The target is a RimJ/RimL family protein N-acetyltransferase.

Target sequence: MTNTTALLHWRPVPLPEPKTLEGYYICLEPLDAQRQGDDFWITLHGPKADPDLWDFLPYGPFSSREAFNTWLTGHAASTDPLFFAVIDSRSGQAQGLLSLMSIVPEHGSIEIGHVIFGRAMQRTPRATEAVYLLAREAFALGYRRLEWKCDDRNERSRRAAKRFGFSYEGLFRQHRVVKNQSRNTAWFSLLDKEWPECRQAFETWLSPDNFDAHSNQQQRLKVLRMHYRR

Starting nanobody, numbered sequentially along the chain: QVQLQESGGGLVQAGGSLRLSCAASGSISGFFHMGWYRQAPGKQRELVAVIKAGSTKYADSVKGRFTISRDNAKNTVYLQMDSLRPEDTAVYYCNAYNVYREDLNYWGQGTQVTVSS

The two are predicted to dock like this:
């Protein structure tokens, strides 16, 4: 019964704002189709792009730069999803995007979604930092529940959710129709009471001290989270 | 606890050069970005240059004239100031801030740079 304590001072939380979130390896900027579009066309559709990038997204790959630019411009104007460009601090290149979405201030719930990381940032600290920065922003604003949802067949996304500390909650059967196929949606969450330990694990993992001269991690994020949890 | 100590300020004629140094003591490992700010009499403190992991950023007023660099072995950041102008006259402050922990934001005591015409 102890966790049924009333939320005596609960108030709706603020909406997230389209502002720059500075990281160590990256910067998250509000999405801007004009400023970032050339980079995204190259990093997400160019000859070195990940051919599997679009497999579980409800859009893409785009057959032309014009189709891509239309999509990007529309999404840059959106406030839910609120899109951020992932800018590599070394090169200044836009290498991916992600969003805060399903924003419900009244209940303090919010989702990280539309995660589209170009190949150059995949499996690097930049990808982990992007998720960390949005999670930090959401919990700093007072959100109680951070969500991660994906097609159940999307093994990469399910592994990422678990690695980032999200807990599996269930499967929404026949939840969506995507690219003419039925989608079952796996639901994950990370709670405000879990965030302090997760935050510490993220920050320890992201430290330059956690990487050797060959850029290999010395300790895994899940191991660090288990250490700080107890 | 981090302490920052600036040096290298002084009086120089317009068109001249100075090199500022900022040595950090204490624990500055981790996510610290370092930079230089300046404050002229009667004005607000403004960014001059910042050095991050793998990148640098400069105020428009100093681009092409000032260069920031960092020696990790000496835990020291430098500001090379070339083609100095009288409007560069200010107290120059070294700054180190932790990107993830906003309360870890340290300032030096400042060093005076005076550019005579």
């Amino acid at each position: 019964m102890t966790n049924t304590t009333a939320l005596l001072h609960w108030r709706p939380v603020p909406l997230p704002e389209p502002k720059t979130l500075e990281g160590y390896y990256i910067c998250l900027e509000p999405l801007d189709a004009q400023r970032q579009g050339d980079d995204f066309w190259i990093t997400l559709h160019g000859p070195k792009a990940d051919p599997d990038l679009w497999d579980f997204l409800p859009y893409g790959p785009f057959s032309s730069r014009e189709a891509f630019n239309t999509w990007l411009t529309g999404h840059a104007a959106s406030t839910d999803p609120l899109f951020f460009a992932v800018i590599d601090s070394r090169s200044g290149q836009a290498q991916g995007l992600l969003s805060l979405m399903s924003i419900v201030p009244e209940h303090g719930s919010i989702e990280i979604g539309h995660v589209i990381f170009g190949r150059a940032m995949q499996r690097t600290p930049r990808a982990t930092e992007a998720v960390y920065l949005l999670a930090r922003e959401a919990f700093a604003l007072g959100y109680r529940r951070l969500e991660w949802k994906c097609d159940d067949r999307n093994e990469r996304s399910r592994r990422a959710a678990k690695r980032f500390g999200f807990s599996y909650e269930g499967l929404f059967r026949q939840h969506r129709v995507v690219k003419n196929q039925s989608r079952n949606t796996a639901w994950f969450s990370l709670l405000d009471k879990e965030w302090p330990e997760c935050r510490q694990a993220f920050e320890t993992w992201l430290s330059p001290d956690n990487f050797d001269a060959h850029s290999n991690q010395q300790q895994r994020l899940k191991v660090l989270r288990m250490h700080y949890r107890r | 606890q981090v302490q920052l100590q600036e040096s290298g300020g002084g009086l120089v004629q317009a068109g001249g050069s100075l090199r500022l140094s900022c040595a950090a003591s204490g624990s500055i490992s981790g996510f610290f970005h370092m930079g230089w700010y300046r404050q002229a009499p009667g004005k607000q403190r403004e960014l001059v240059a910042v050095i991050k992991a793998g990148s640098t950023k400069y105020a428009d007023s100093v681009k092409g004239r000032f260069t920031i660099s960092r020696d990790n072995a000496k835990n020291t950041v430098y500001l090379q100031m070339d083609s100095l102008r009288p409007e560069d006259t200010a107290v120059y402050y070294c700054n180190a801030y932790n990107v993830y922990r906003e309360d870890l934001n340290y300032w030096g005591q400042g060093t005076q740079v005076t550019v005579s015409s």

All structures and binding outcomes here are computed predictions, not measurements.

With the starting nanobody as the reference, what does p.Gly54Ala/p.Tyr100Ser/p.Arg101Gly, spanning CDR2 and CDR3, do to predicted binding?

Result: The variant underperforms in silico. Neither design is placed reliably on the target, so contacts cannot explain the loss, and no single mutation can be blamed.

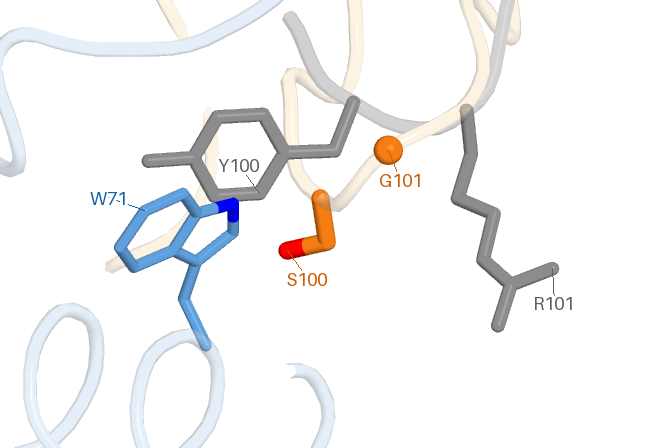
Mutations p.Tyr100Ser/p.Arg101Gly near target Trp71, with the old binder laid onto the new pose; old side chains are gray, new ones orange and target residues blue. Throughout, dashed lines are the polar contacts of just the one model drawn; the description keeps to bonds found in a majority of the models.

How does p.Arg101Lys in CDR3 compare with the reference?

Result: Predicted binding is essentially unchanged, and the reference stays. The mutation preserves a long, positively charged side chain, and the binding mode remains uncertain.

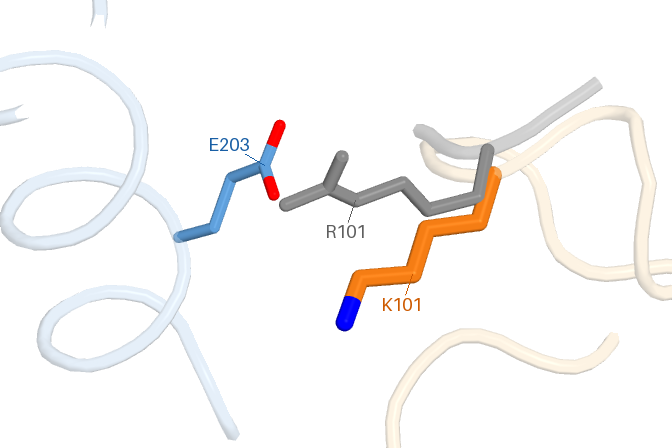
Mutation p.Arg101Lys with target Glu203.

What follows from p.Phe31Lys/p.Tyr97Trp/p.Tyr100Ile, in CDR1 and CDR3?

Result: The combination is predicted to impair binding and is dropped. Two aromatic rings disappear and a third grows, but without a dependable pose their effects cannot be traced.

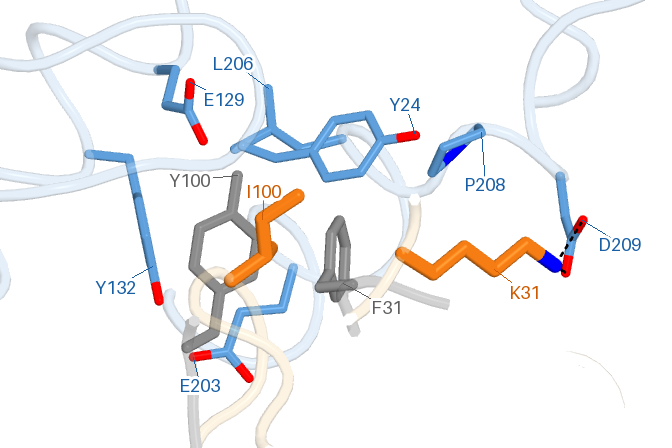
Mutations p.Phe31Lys/p.Tyr100Ile with target residues including Tyr24, Tyr132 and Leu206.

How does the nanobody respond to p.Tyr100Glu alone?

Result: It underperforms the reference in silico. A negative carboxylate replaces the aromatic ring in CDR3, and the model still offers no trustworthy contacts to explain the decline.

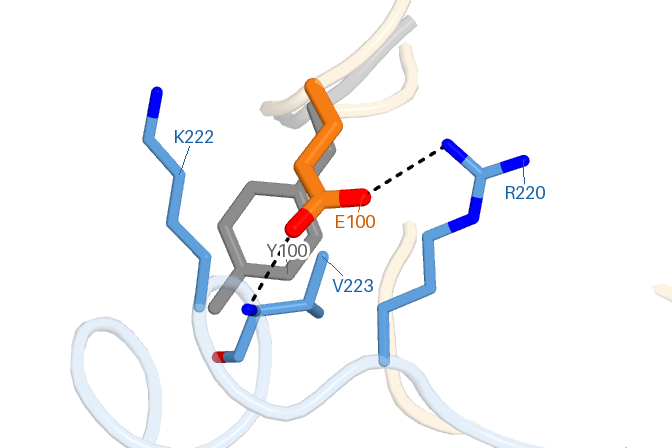
Mutation p.Tyr100Glu near target Arg220, Lys222 and Val223, with the old binder laid onto the new pose.

What about p.Tyr100Leu?

Result: This mutation is also predicted to impair binding, so Tyr100 stays. The pose remains unresolved, but leucine's showing suggests that hydrophobicity alone cannot replace tyrosine's ring and hydroxyl.

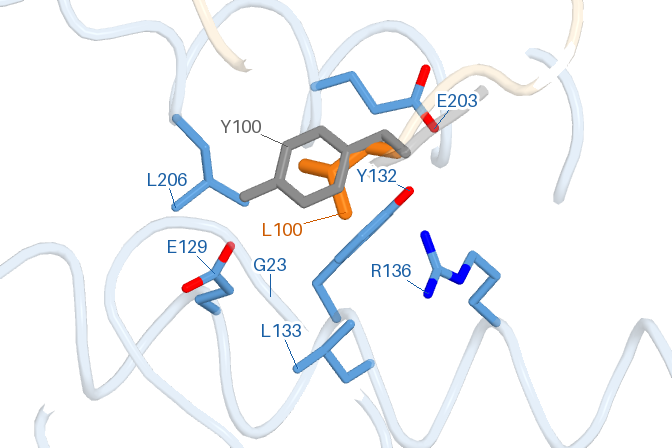
Mutation p.Tyr100Leu with target residues including Glu129, Tyr132 and Leu206.

What is the effect of p.Ala53Leu in CDR2?

Result: The variant outperforms the starting design in silico and becomes the reference. A well-defined pose now emerges, with binder Leu53 resting against the target's loop residues Tyr24, Tyr25 and Arg90. Leucine reaches farther than alanine, and it probably anchors CDR2 by covering the tyrosine rings and the nonpolar stem of the arginine.

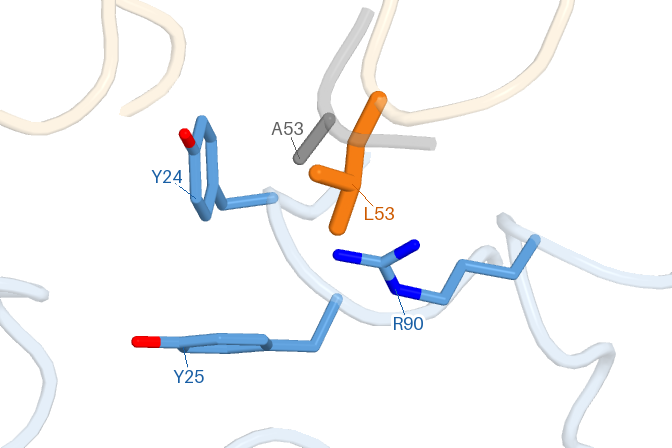
Mutation p.Ala53Leu with target Tyr24, Tyr25 and Arg90.

How does p.Val99Pro in CDR3 fare on this background?

Result: It performs on a par with the reference in silico and is not adopted. Binder Val99 lies against target Glu22 and Gly23. Proline keeps those contacts, adds Tyr24 and makes a backbone hydrogen bond to target Arg136, while binder Tyr100 gains contact with Gly23. These extra contacts bring no clear predicted benefit.

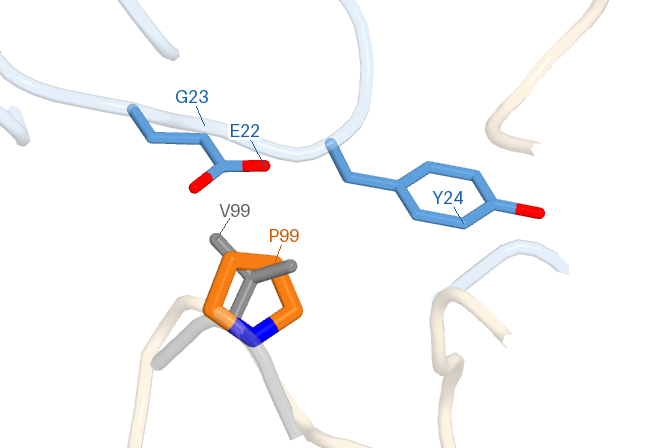
Mutation p.Val99Pro with target Glu22, Gly23 and Tyr24.

What happens with p.Phe31Tyr/p.Gly54Ile/p.Ser55Ala, in CDR1 and CDR2?

Result: These mutations are predicted to impair binding severely and are discarded. In the reference, binder Phe31 nestles among target Tyr24, Glu203, Leu206, Ser207 and Pro208, while binder Gly54 and Ser55 graze target Arg90 and Ser89, respectively. The variant has no reliable pose. A hydroxyl might crowd the Phe31 site, or isoleucine might strain a loop that needs glycine's flexibility, but the causes are not separated.

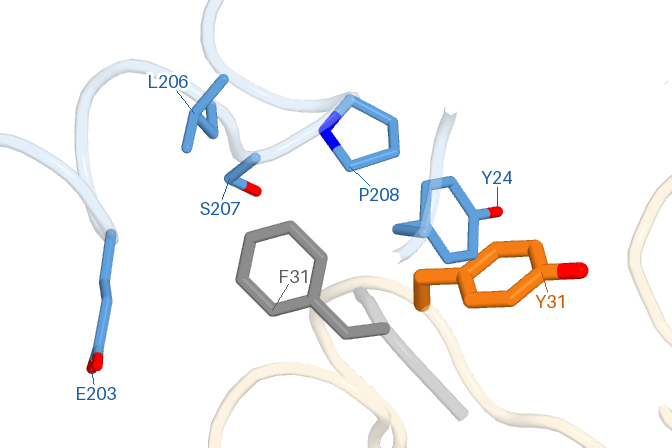
Mutation p.Phe31Tyr with target Tyr24, Glu203, Leu206, Ser207 and Pro208, the variant laid onto the reference pose.

How does p.Asn98Tyr in CDR3 affect the prediction?

Result: The variant underperforms in silico and is set aside. Binder Asn98 has no consistent target contact, yet with tyrosine there the pose becomes uncertain. Lost contacts at this position therefore cannot account for the outcome.

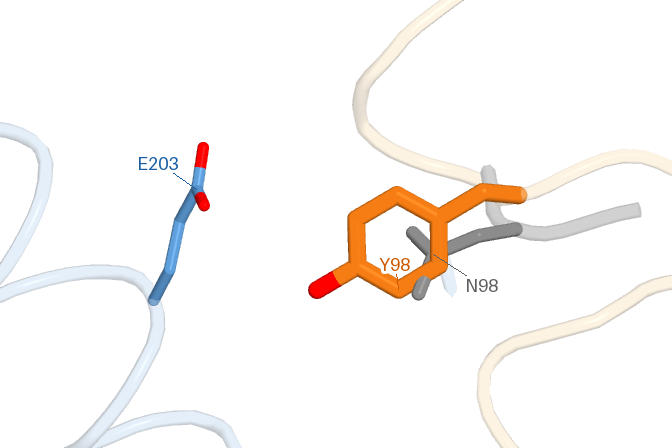
Mutation p.Asn98Tyr with target Glu203.

What does p.Val99Asp do?

Result: It is predicted to impair binding sharply, so Val99 stays. Valine sits against target Glu22 and Gly23, whereas the aspartate variant cannot be placed with confidence. Repulsion from Glu22 and the cost of burying a charge are plausible causes, consistent with nonpolar proline being tolerated here.

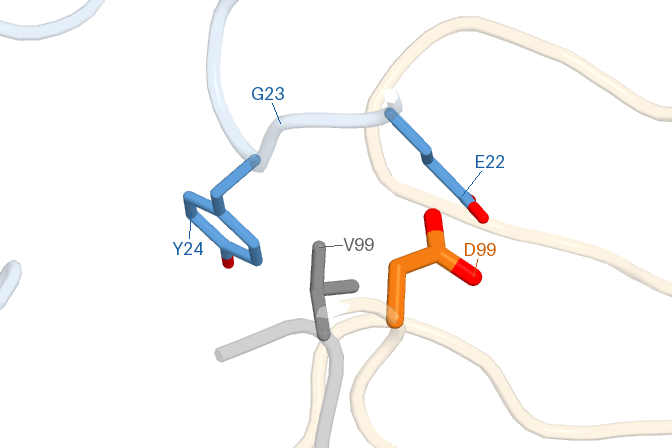
Mutation p.Val99Asp with target Glu22, Gly23 and Tyr24, the variant laid onto the reference pose.

What comes of p.His33Val in CDR1?

Result: The variant outperforms the reference by a wide margin in silico and replaces it, carrying Leu53 along. Binder His33 leans on target Tyr24, whereas valine only brushes target Glu22. The new contacts appear at binder Lys52, which now lies against Tyr24 and hydrogen-bonds to the backbone of target Gly23. The smaller side chain probably makes room for this lysine, so a position can help by letting another residue reach the target.

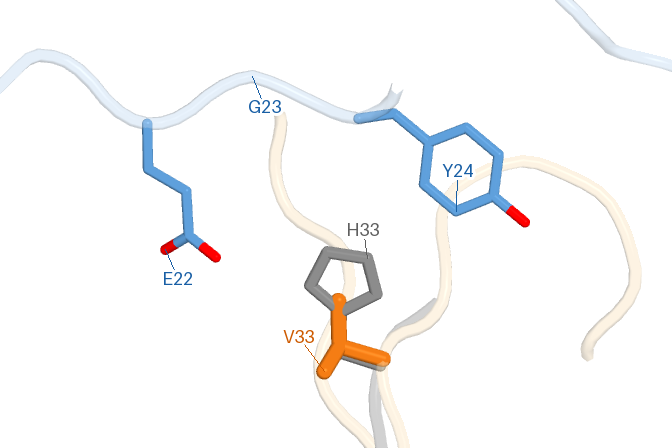
Mutation p.His33Val with target Glu22, Gly23 and Tyr24.

How does p.Tyr100Met compare with this reference?

Result: Methionine is predicted to impair binding and is not kept. Binder Tyr100 hydrogen-bonds to target Glu129 and fits against Glu129, Tyr132, Glu203 and Leu206, all in helices. Methionine retains most of that packing but loses Leu206 and the bond to Glu129, and its backbone hydrogen bond moves from target Arg136 to Arg199. The site seems to favor a broad ring with a polar tip, which would also fit the earlier leucine and glutamate results.

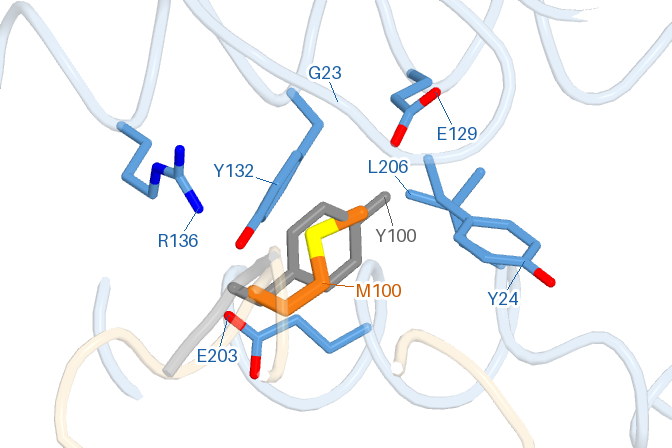
Mutation p.Tyr100Met with target residues including Glu129, Tyr132, Glu203 and Leu206.

What happens when p.Asn98Tyr/p.Val99Pro/p.Arg101Lys are combined in CDR3?

Result: Together they are predicted to improve binding, and the variant becomes the reference. The pose shifts. Binder Asn98 and Arg101 have no lasting target contacts beforehand, but Tyr98 now lies against target Pro208 and Asp209 and hydrogen-bonds to both the backbone and side chain of Asp209. Binder Lys101 also meets Asp209 and forms a salt bridge with it. At position 99, proline trades valine's contacts with target Glu22 and Gly23 for Tyr24 and Pro208.

Elsewhere, binder Lys57 gains a salt bridge to target Glu22, Val33 reaches target Tyr24, and Tyr100 reaches target Ser207. Binder Phe31 gives up target Tyr24, Glu203 and Leu206. Tried singly on earlier references, the tyrosine underperforms in silico and the other two mutations are neutral. The gain may therefore depend on their cooperation, on Val33 or on the shifted pose, and no one mutation earns the credit.

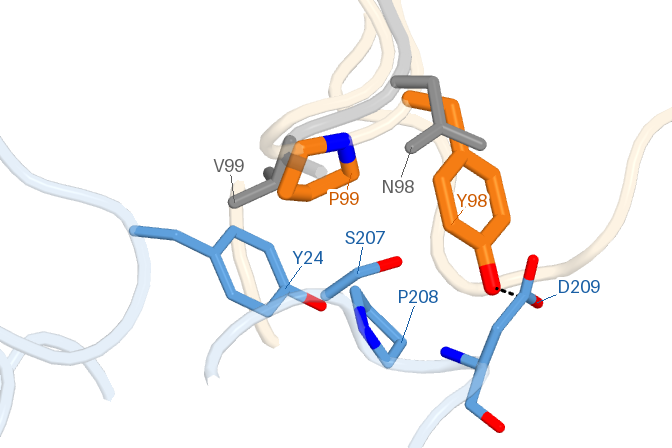
Mutations p.Asn98Tyr/p.Val99Pro with target Tyr24, Ser207, Pro208 and Asp209, the old binder laid onto the new pose.

What is the outcome of p.Glu102Ser in CDR3?

Result: Predicted binding holds about level, and the reference is retained. Binder Glu102 sits near the similarly charged target Glu203. Serine removes that pairing but makes no stable contact of its own, which suggests that any repulsion costs little.

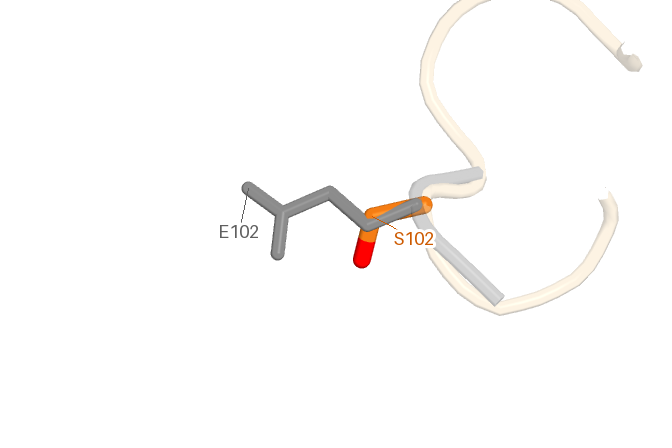
Mutation p.Glu102Ser, with no target residue close enough to be drawn.

How does p.Lys52Gln/p.Ser55Thr/p.Tyr100Pro, spanning CDR2 and CDR3, perform?

Result: It underperforms drastically in silico and is dropped. In the reference, binder Lys52 forms a salt bridge with target Glu22 besides engaging Gly23 and Tyr24. Binder Ser55 hydrogen-bonds to the backbone of target Ser89, and Tyr100 occupies its site by target Glu129 and Tyr132. The variant has no dependable pose. Glutamine lacks the charge, threonine adds a branch, and proline lacks the aromatic ring and hydroxyl, so any of them could contribute.

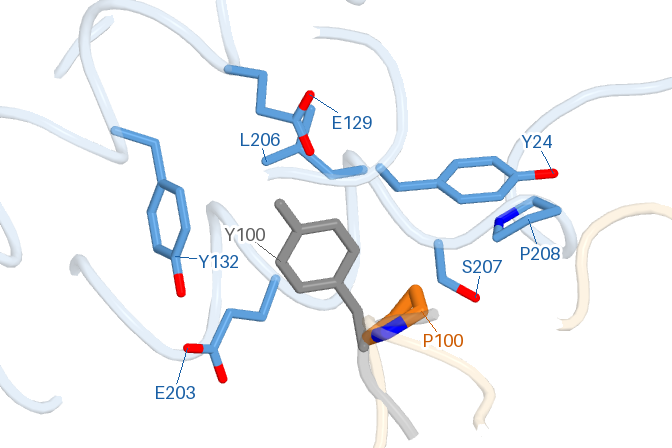
Mutation p.Tyr100Pro with target residues including Glu129, Tyr132 and Leu206, the variant laid onto the reference pose.

The best design overall carries p.His33Val/p.Ala53Leu/p.Asn98Tyr/p.Val99Pro/p.Arg101Lys. It far outperforms the starting nanobody in silico, and its interface is modeled with confidence.

Its sequence: QVQLQESGGGLVQAGGSLRLSCAASGSISGFFVMGWYRQAPGKQRELVAVIKLGSTKYADSVKGRFTISRDNAKNTVYLQMDSLRPEDTAVYYCNAYYPYKEDLNYWGQGTQVTVSS

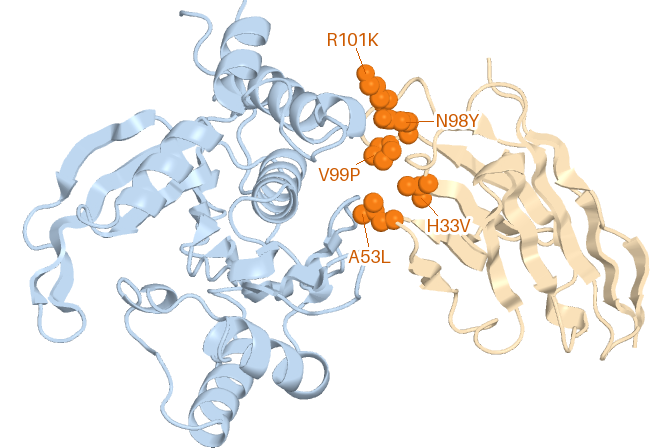
The whole final complex, with the target pale blue, the binder pale orange and side chains that differ from the start as orange spheres.

The predictions favor a binder that grips both the target's loop around Tyr24 and the neighboring helical surface. At the loop, the clearest support is for leucine at binder position 53, covering target Tyr24, Tyr25 and Arg90, and a compact valine at 33, which appears to leave room for Lys52. Binder Lys52 and Lys57 supply positive charge opposite target Glu22, while Ser55 offers a hydrogen bond to the target backbone at Ser89.

On the helical side, the predictions favor tyrosine at binder position 100, with its ring against target Tyr132 and Leu206 and a hydrogen bond to Glu129. Binder Tyr98, Pro99 and Lys101 are favored as a set, bringing packing, hydrogen bonds and positive charge to target Pro208 and Asp209, with binder Phe31 also touching Pro208. Position 102 accepts glutamate or serine about equally.

The predictions argue against aspartate at binder position 99, a return to histidine at 33, tyrosine at 98 without its accompanying mutations, and glutamate, leucine or methionine in place of Tyr100.